# Shaping a minibinder against a cyclic nucleotide-binding domain

The target is a bacterial cyclic nucleotide-binding domain-containing protein, and the sequence shown may be a single domain of it. The site spans a helix and loop near its N-terminus, strands and loops in the middle of the chain, and its C-terminal helix.

Target sequence: MISPERLRKQPHCAGAPEELLRKVAMLADERPFRKDEGLFEEGMPATHLLFLESGEVNIVYTLGSGHKVTVDTLAAGDVMAWSALLEPHVLTASGVARTDGVCIAIQGEGLRKLCVENPAYGYVMMTQVARTLRDRLTATRIQLAAA

The starting design is a helical minibinder of 94 residues: DLDRIVDENQALVDEYAEEGMERQRAAGIDENIDPVDLMDRLKRAGFGRFYARVKKDNPDLSDEQVYIVAYMLSKRYAFKLYLDVHDEIMERKQ

A model of the two together, with the target as the first chain:
């Protein structure tokens, strides 16, 4: 568990009602990481949603050719591993630390239950997932063109 | 590489964020702004400045490579400034 005040600094959590924020904090743990560390791997179960509190993380896809390509780079304030909120809860990309940093890992099953129990919050969370996916698609296209 | 260029421009991020905070204070900080909207606005506000500067300073980069560097710099800028605004709002509520 981490303090609700640390979560409130994250843009995606800052708007949550205080009671709900405390419940999310009970599902959350700090995960420090070092440069080049693999934070999550494509194809593995997506059990936690990750808020990037500090540092930077490369999002890497494995192409059909077996080639790995960086398709986005995330910075503090970003969210990753959103597959934790979406069936079938399987990671669709790998996250590899570009720098040292810290992320806040939130238990996906518990967060989904909170979203179901609080539909207004669930709507806000799904809207943010949709925005993230849209922006990721744009970043991916540019990363591929930049090769 | 692009990672190196992003890291080399951290001083510019710090300078622009300091200027940005001064502008926020001068314009009046909106304590009710949606945090995600604030982040998006700050990213957009920074992106053009970074794009122009990176392009000028790195004529060897393609437009797409300039975009990638400016994109990362704008994210660093936006979150740094977001945290400063957040902290000032919290201080005012004490």
């Amino acid at each position: 568990m981490i303090s609700p005040e640390r979560l409130r600094k994250q843009p995606h959590c800052a708007g949550a009602p205080e009671e709900l924020l405390r419940k999310v904090a009970m599902l959350a743990d700090e995960r420090p990481f070092r440069k080049d560390e693999g934070l999550f791997e494509e194809g593995m179960p997506a059990t936690h949603l990750l808020f990037l509190e500090s540092g930077e993380v490369n999002i890497v896809y494995t192409l059909g050719s077996g080639h790995k390509v960086t398709v986005d780079t995330l910075a503090a304030g970003d969210v990753m591993a959103w597959s934790a909120l979406l069936e079938p809860h399987v990671l669709t990309a790998s996250g590899v630390a570009r720098t040292d940093g810290v992320c806040i890992a939130i238990q996906g099953e518990g967060l989904r239950k909170l979203c179901v129990e609080n539909p207004a919050y669930g709507y806000v969370m799904m809207t943010q997932v949709a925005r993230t996916l849209r922006d990721r698609l744009t970043a991916t296209r540019i990363q591929l063109a930049a090769a | 590489d692009l990672d190196r260029i992003v890291d080399e421009n951290q001083a510019l991020v710090d300078e622009y964020a300091e200027e940005g905070m001064e502008r926020q204070r001068a314009a009046g900080i909106d304590e009710n702004i949606d945090p995600v909207d604030l982040m998006d606005r700050l990213k957009r506000a920074g992106f053009g400045r970074f794009y122009a500067r990176v392009k000028k300073d790195n004529p060897d980069l393609s437009d797409e490579q300039v975009y990638i560097v400016a994109y990362m710099l704008s994210k660093r800028y936006a979150f740094k400034l977001y945290l400063d605004v957040h902290d000032e709002i919290m201080e005012r509520k004490q």

Every structure and outcome here comes from a model's prediction, and none from a laboratory measurement. Each mutant is made from the best design so far, called the incumbent, and is compared with it.

At the start, the binder's helix 3 supplies most of the contacts, running from target A146 across the strands to target K9. Helix 2 meets the target near P11 and R131, and helix 1 reaches target R98.

## The strands and the N-terminal loop

The first mutant combines D40N in helix 2 with M72F in helix 3, and the predicted effect is negative. Binder D40 only grazes target R131, and the neutral N40 finds no lasting partner. Binder F72 keeps the methionine's packing on target E56 and T73 and adds target A75. Nearby, binder K75 gains a salt bridge to target D72 while binder Y71 loses its hydrogen bond to it. A phenyl ring may be a poor neighbor for the charged E56, but either replacement could be responsible.

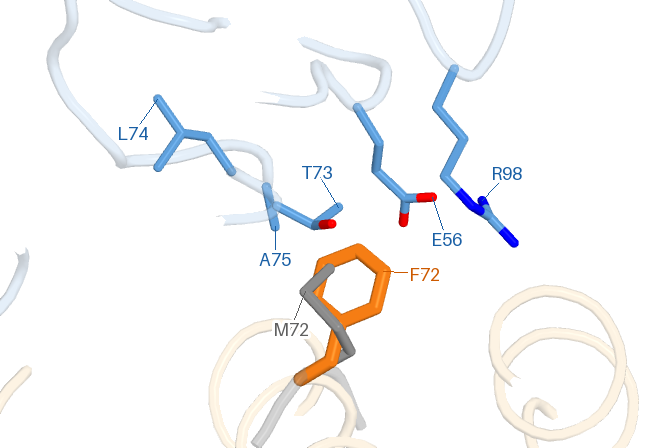
M72F is shown near target E56, T73 and A75, with the old side chain gray, the new one orange and target residues blue. Throughout, dashed lines are the polar contacts of just the one model drawn; only those that persist from model to model count as bonds in the text.

With I68L and Y82K, both in helix 3, the design is far less likely to bind, by the model. In the incumbent, binder I68 rests on target I142 and Q143, while binder Y82 lies against target P11 and hydrogen-bonds to the backbone of target K9. The mutant cannot be placed reliably, so its contacts are unknown. Aromatic rings stack well on proline, and a lysine would give that up while bringing positive charge toward target R8 and K9. The reshaped side chain at 68 may also contribute.

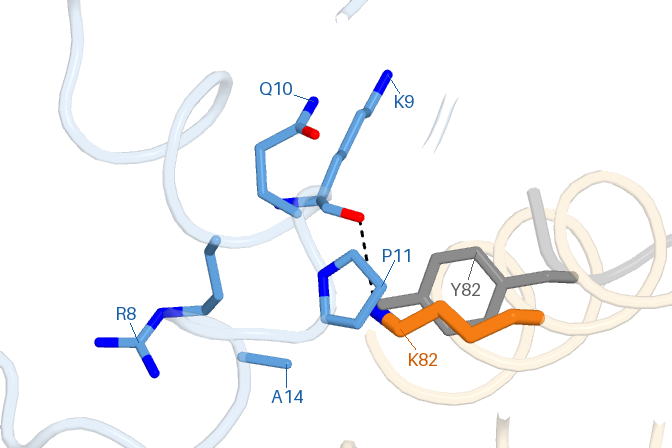
Y82K is shown beside target R8, K9, Q10, P11 and A14.

The pair K75E and L83V, on the same helix, is much inferior by the score. Binder K75 forms a salt bridge with target D78, hydrogen-bonds to the backbone of target T73 and touches target A75; binder L83 leans on target K9. No dependable pose emerges. The charge reversal is the natural suspect, since it would put an acid near target D72 and D78, although valine is also shorter than leucine and less suited to a helix.

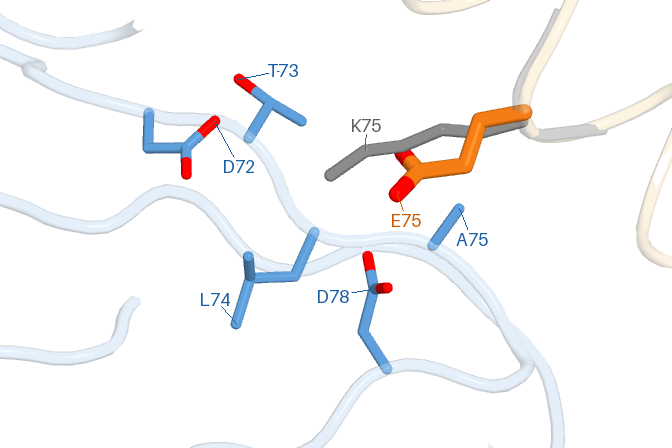
K75E is shown near target D72, T73 and D78, with the mutant laid onto the earlier pose.

## The C-terminal helix and its neighbors

For E64F with Y67I, early in helix 3, the predicted effect is strongly negative. Binder E64 lies against target A145 and A146, and binder Y67 against target I142. Both replacements are hydrophobic, like those partners, yet the model finds no convincing arrangement. Matching hydrophobic character is evidently not enough, and the contacts do not reveal why.

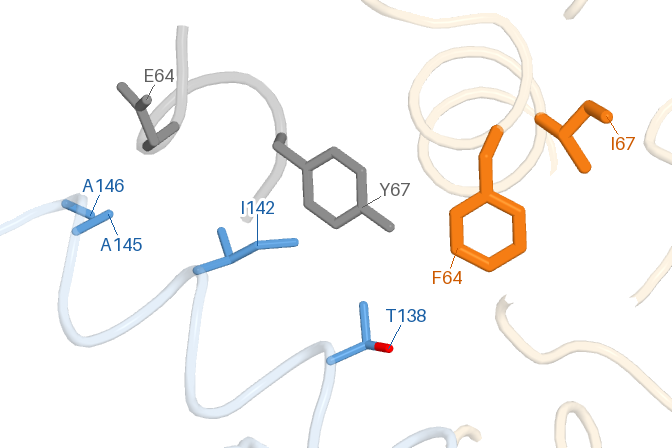
E64F and Y67I are shown near target I142, A145 and A146, with the mutant laid onto the earlier pose.

Combining Y67A with R76W, also in helix 3, gives a mutant that is far inferior by the score. Its placement is too uncertain to read. Alanine would offer target I142 much less surface than tyrosine does, and tryptophan cannot reproduce the salt bridge from binder R76 to target E56. If removing the arginine eases repulsion from nearby target R98, that does not rescue this pair.

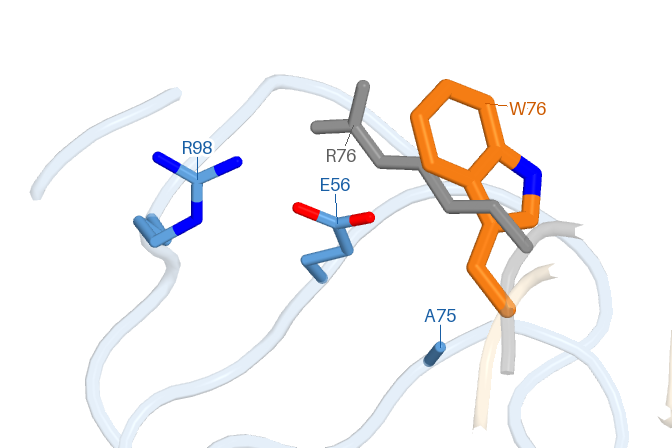
R76W is shown near target E56, A75 and R98, with the mutant laid onto the earlier pose.

The next mutant carries P35A in helix 2 and E64Q in helix 3, and it is more likely to bind, by the model. Binder A35 stays on target P11 but lacks the proline's contact with target A14. Binder Q64 touches target A146 and lets go of A145. Reduced contact does not explain the gain, though a neutral amide may sit more comfortably than an acid beside alanines. Both replacements pass into the new incumbent.

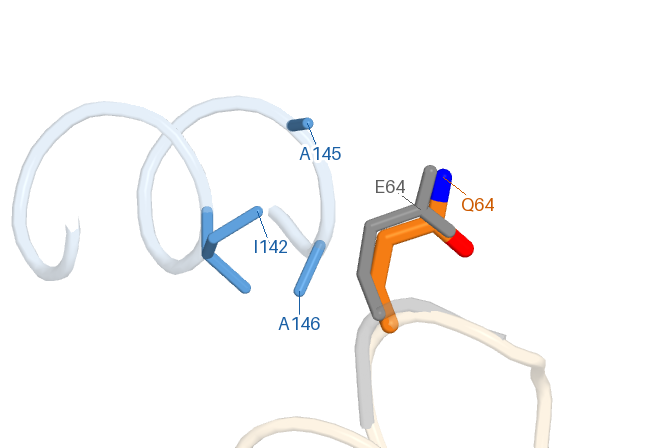
E64Q is shown beside target I142, A145 and A146.

Changing those positions again, with A35F and Q64M, has a negative predicted effect. Binder F35 reaches target A14 as well as P11, and binder M64 adds target I142 to A146. Elsewhere, binder H86 gains a hydrogen bond to the backbone of target R8, but binder I68 leaves target Q143 and binder F79 leaves target P11. Extra local packing may come at the expense of the fit farther away.

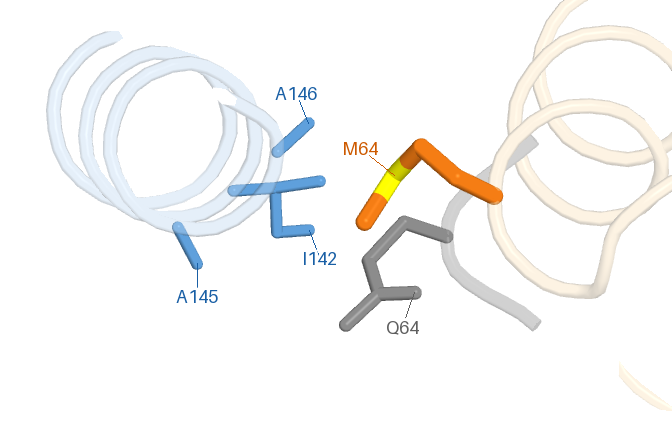
Q64M is shown beside target I142, A145 and A146.

Y67T and Y71R, a turn apart on helix 3, produce a mutant that is superior by the score. Binder T67 still touches target I142, so that contact needs no aromatic ring. Binder R71 retains the packing on target A139 and exchanges the tyrosine's hydrogen bond to target D72 for a salt bridge. Binder K75 now pairs with that aspartate too. Better charge matching is a plausible cause, although the threonine's share cannot be separated. This mutant becomes the incumbent.

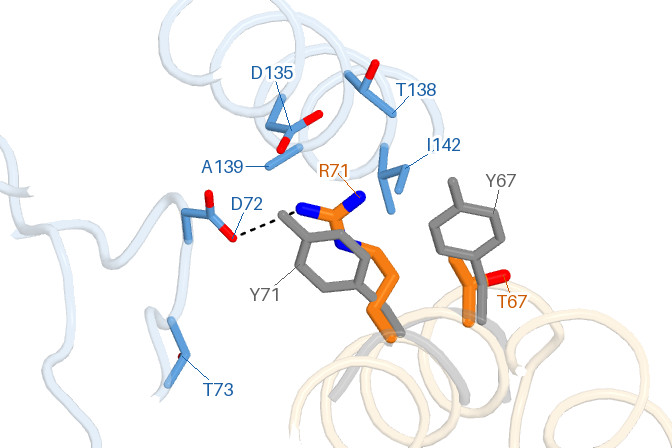
Y71R and Y67T are shown with target residues including D72, A139 and I142.

## The surface around target D78

K75R with F79N, in the middle of helix 3, leaves the design less likely to bind, by the model. Binder R75 preserves the salt bridges to target D72 and D78 and the backbone hydrogen bond to target T73, but no longer touches target A75. Binder N79 reaches only target A76, where phenylalanine also covered G77. With the charge pairing intact, lost packing is a reasonable explanation.

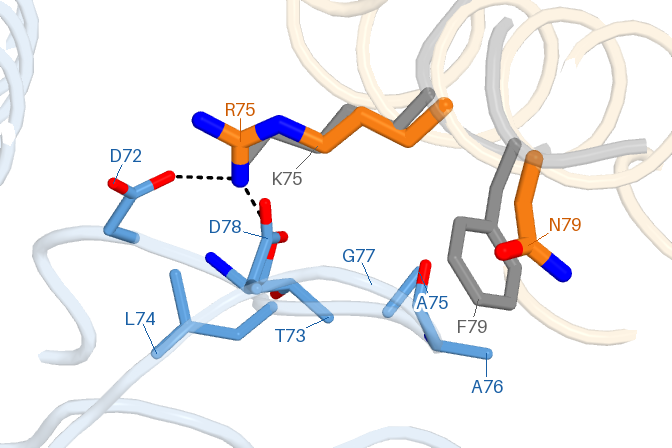
K75R and F79N are shown against the target segment from D72 to D78.

The predicted effect of M39L in helix 2 together with L83F in helix 3 is negative and large. Binder L39 touches target P11 as methionine does. Binder F83 spreads beyond target K9 onto P11, A76 and G77, binder F79 picks up target A75 and D78, and binder D87 pairs with target K9. However, binder K43 loses its salt bridge to target D78. The new ring may crowd the surface that F79 occupies, but these contacts do not clearly account for so large a drop.

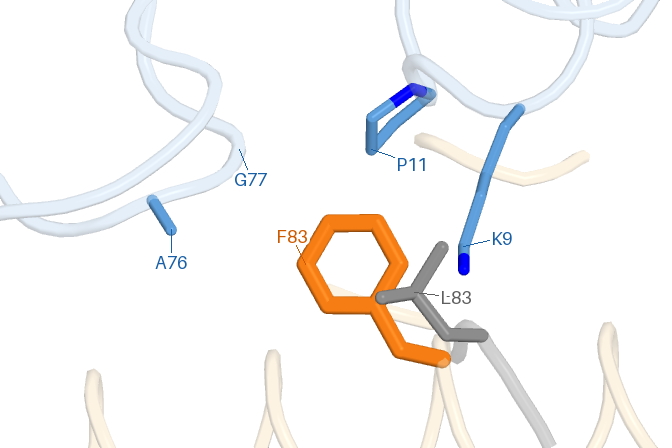
L83F is shown near target K9, P11, A76 and G77.

A mutant with D37E and K43I, both in helix 2, is much less likely to bind, by the model. The incumbent has salt bridges from binder D37 to target R131 and from binder K43 to target D78, and neither new residue holds a stable contact. The binder shifts, separating its T67 from target I142 and its K75 from target D72. These charge pairs may help set the binder's position; glutamate keeps the charge at 37, but not the geometry.

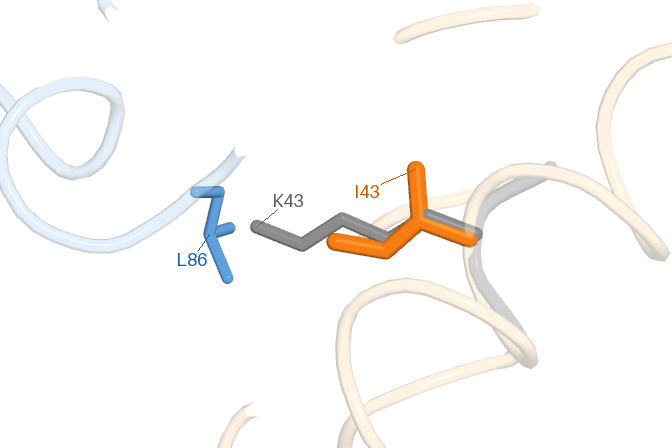
K43I is shown with target L86, with the old binder laid onto the new pose.

## Charged side chains along the interface

R71K and R76H in helix 3 together prove far inferior by the score. Binder K71, though still positive, keeps neither the salt bridge to target D72 nor the packing on target A139. Binder H76 makes a hydrogen bond to target E56 in place of a salt bridge. Arginine's reach and broad charged tip may matter at either position or both.

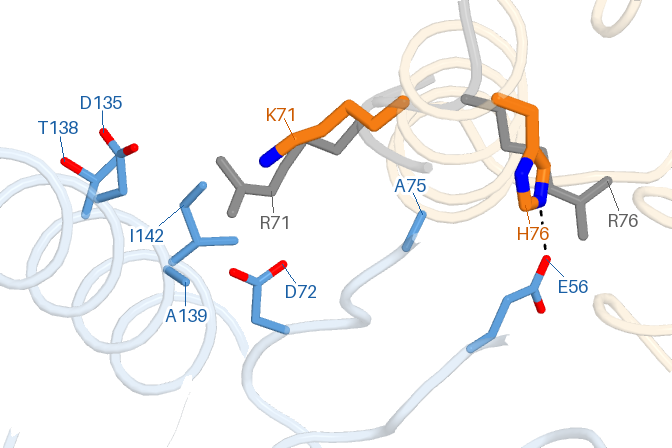
R71K and R76H are shown with target residues including E56, D72 and A139.

For D40E in helix 2 with Q64K in helix 3, the predicted effect is roughly neutral. In the incumbent, binder D40 now forms salt bridges with target R131 and R134; the longer E40 loses them and approaches the like-charged target D135. Binder K64 touches target A145 as well as A146. The effects may cancel, or both may be small. The incumbent is retained.

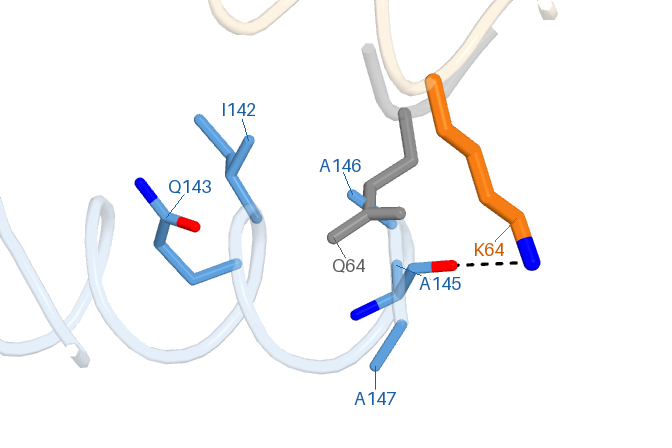
Q64K is shown near target I142, A145 and A146.

The single replacement M72R in helix 3 makes the design more likely to bind, by the model. Methionine merely rests against target E56 and T73. Binder R72 keeps the T73 contact and forms a salt bridge with E56, apparently outweighing its closeness to the positive target R98. It offers a complementary charge that neither methionine nor the earlier phenylalanine can supply. Here the gain belongs to one replacement, which is carried forward.

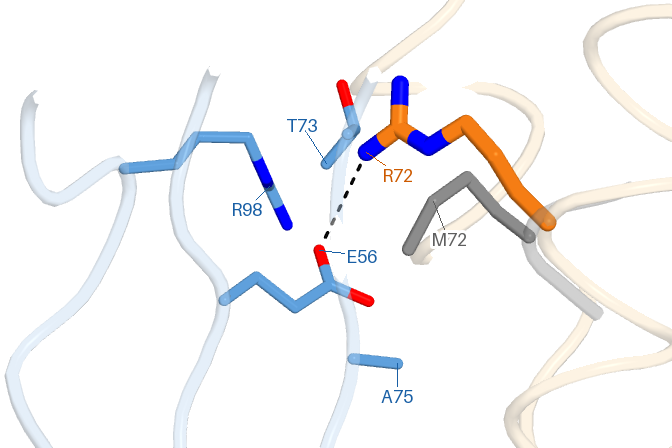
M72R is shown near target E56, T73, A75 and R98.

Pairing the reversal R72M with D87Y, farther along helix 3, has a negative predicted effect. Binder M72 touches target T73 but has no salt bridge to E56. Binder Y87 packs against and hydrogen-bonds to target K9, which the aspartate hardly reaches in this incumbent, and binder D34 gains a salt bridge to target R131. The outcome fits the value of arginine at 72, though the tyrosine's own effect remains unresolved.

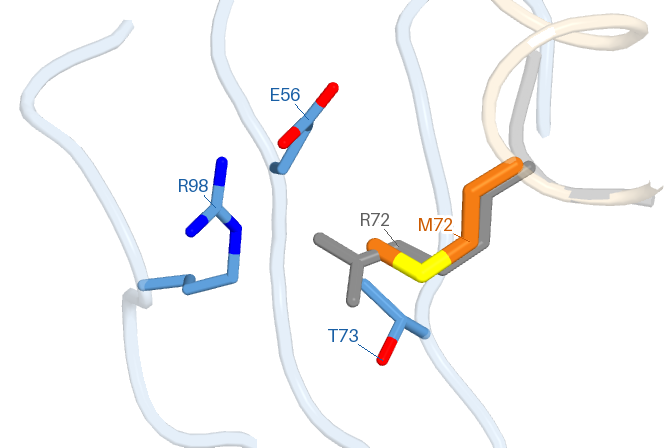
R72M is shown near target E56, T73 and R98.

## What the target asks of a binder

The best design carries P35A, E64Q, Y67T, Y71R and M72R. It is far superior to the start by the score, and its interface is predicted with confidence.

Final sequence: DLDRIVDENQALVDEYAEEGMERQRAAGIDENIDAVDLMDRLKRAGFGRFYARVKKDNPDLSDQQVTIVARRLSKRYAFKLYLDVHDEIMERKQ

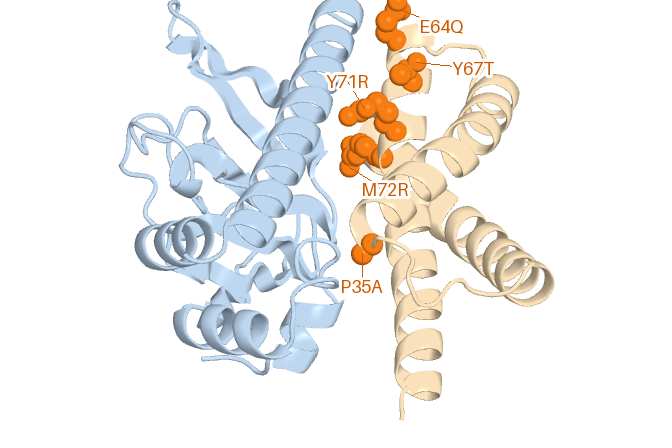
The final complex shows the target in pale blue and the binder in pale orange, with side chains that differ from the start as orange spheres.

The predictions favor positive side chains facing the target's acids: binder R72 and R76 at target E56, binder K75 at target D72 and D78, and binder K43 at target D78. Only R72 is supported by an isolated replacement. Arginine also appears preferable at binder 71, although in the final model it rests on target A139 without its earlier salt bridge. Binder aspartates meet the target's arginines, with D3 and D7 at R98, D37 at R131 and D40 at R134.

Around these charges, the model favors keeping binder F79 and Y82 against target P11, with A35, V36 and M39 alongside. Binder Q64, T67 and I68 suit the target helix from I142 to A146. The changes to avoid, judging from paired replacements, are removing or reversing the charges that face the target's acids, giving up the rings at binder 79 and 82, and adding aromatic bulk at binder 35, 64 or 83 simply to touch more surface.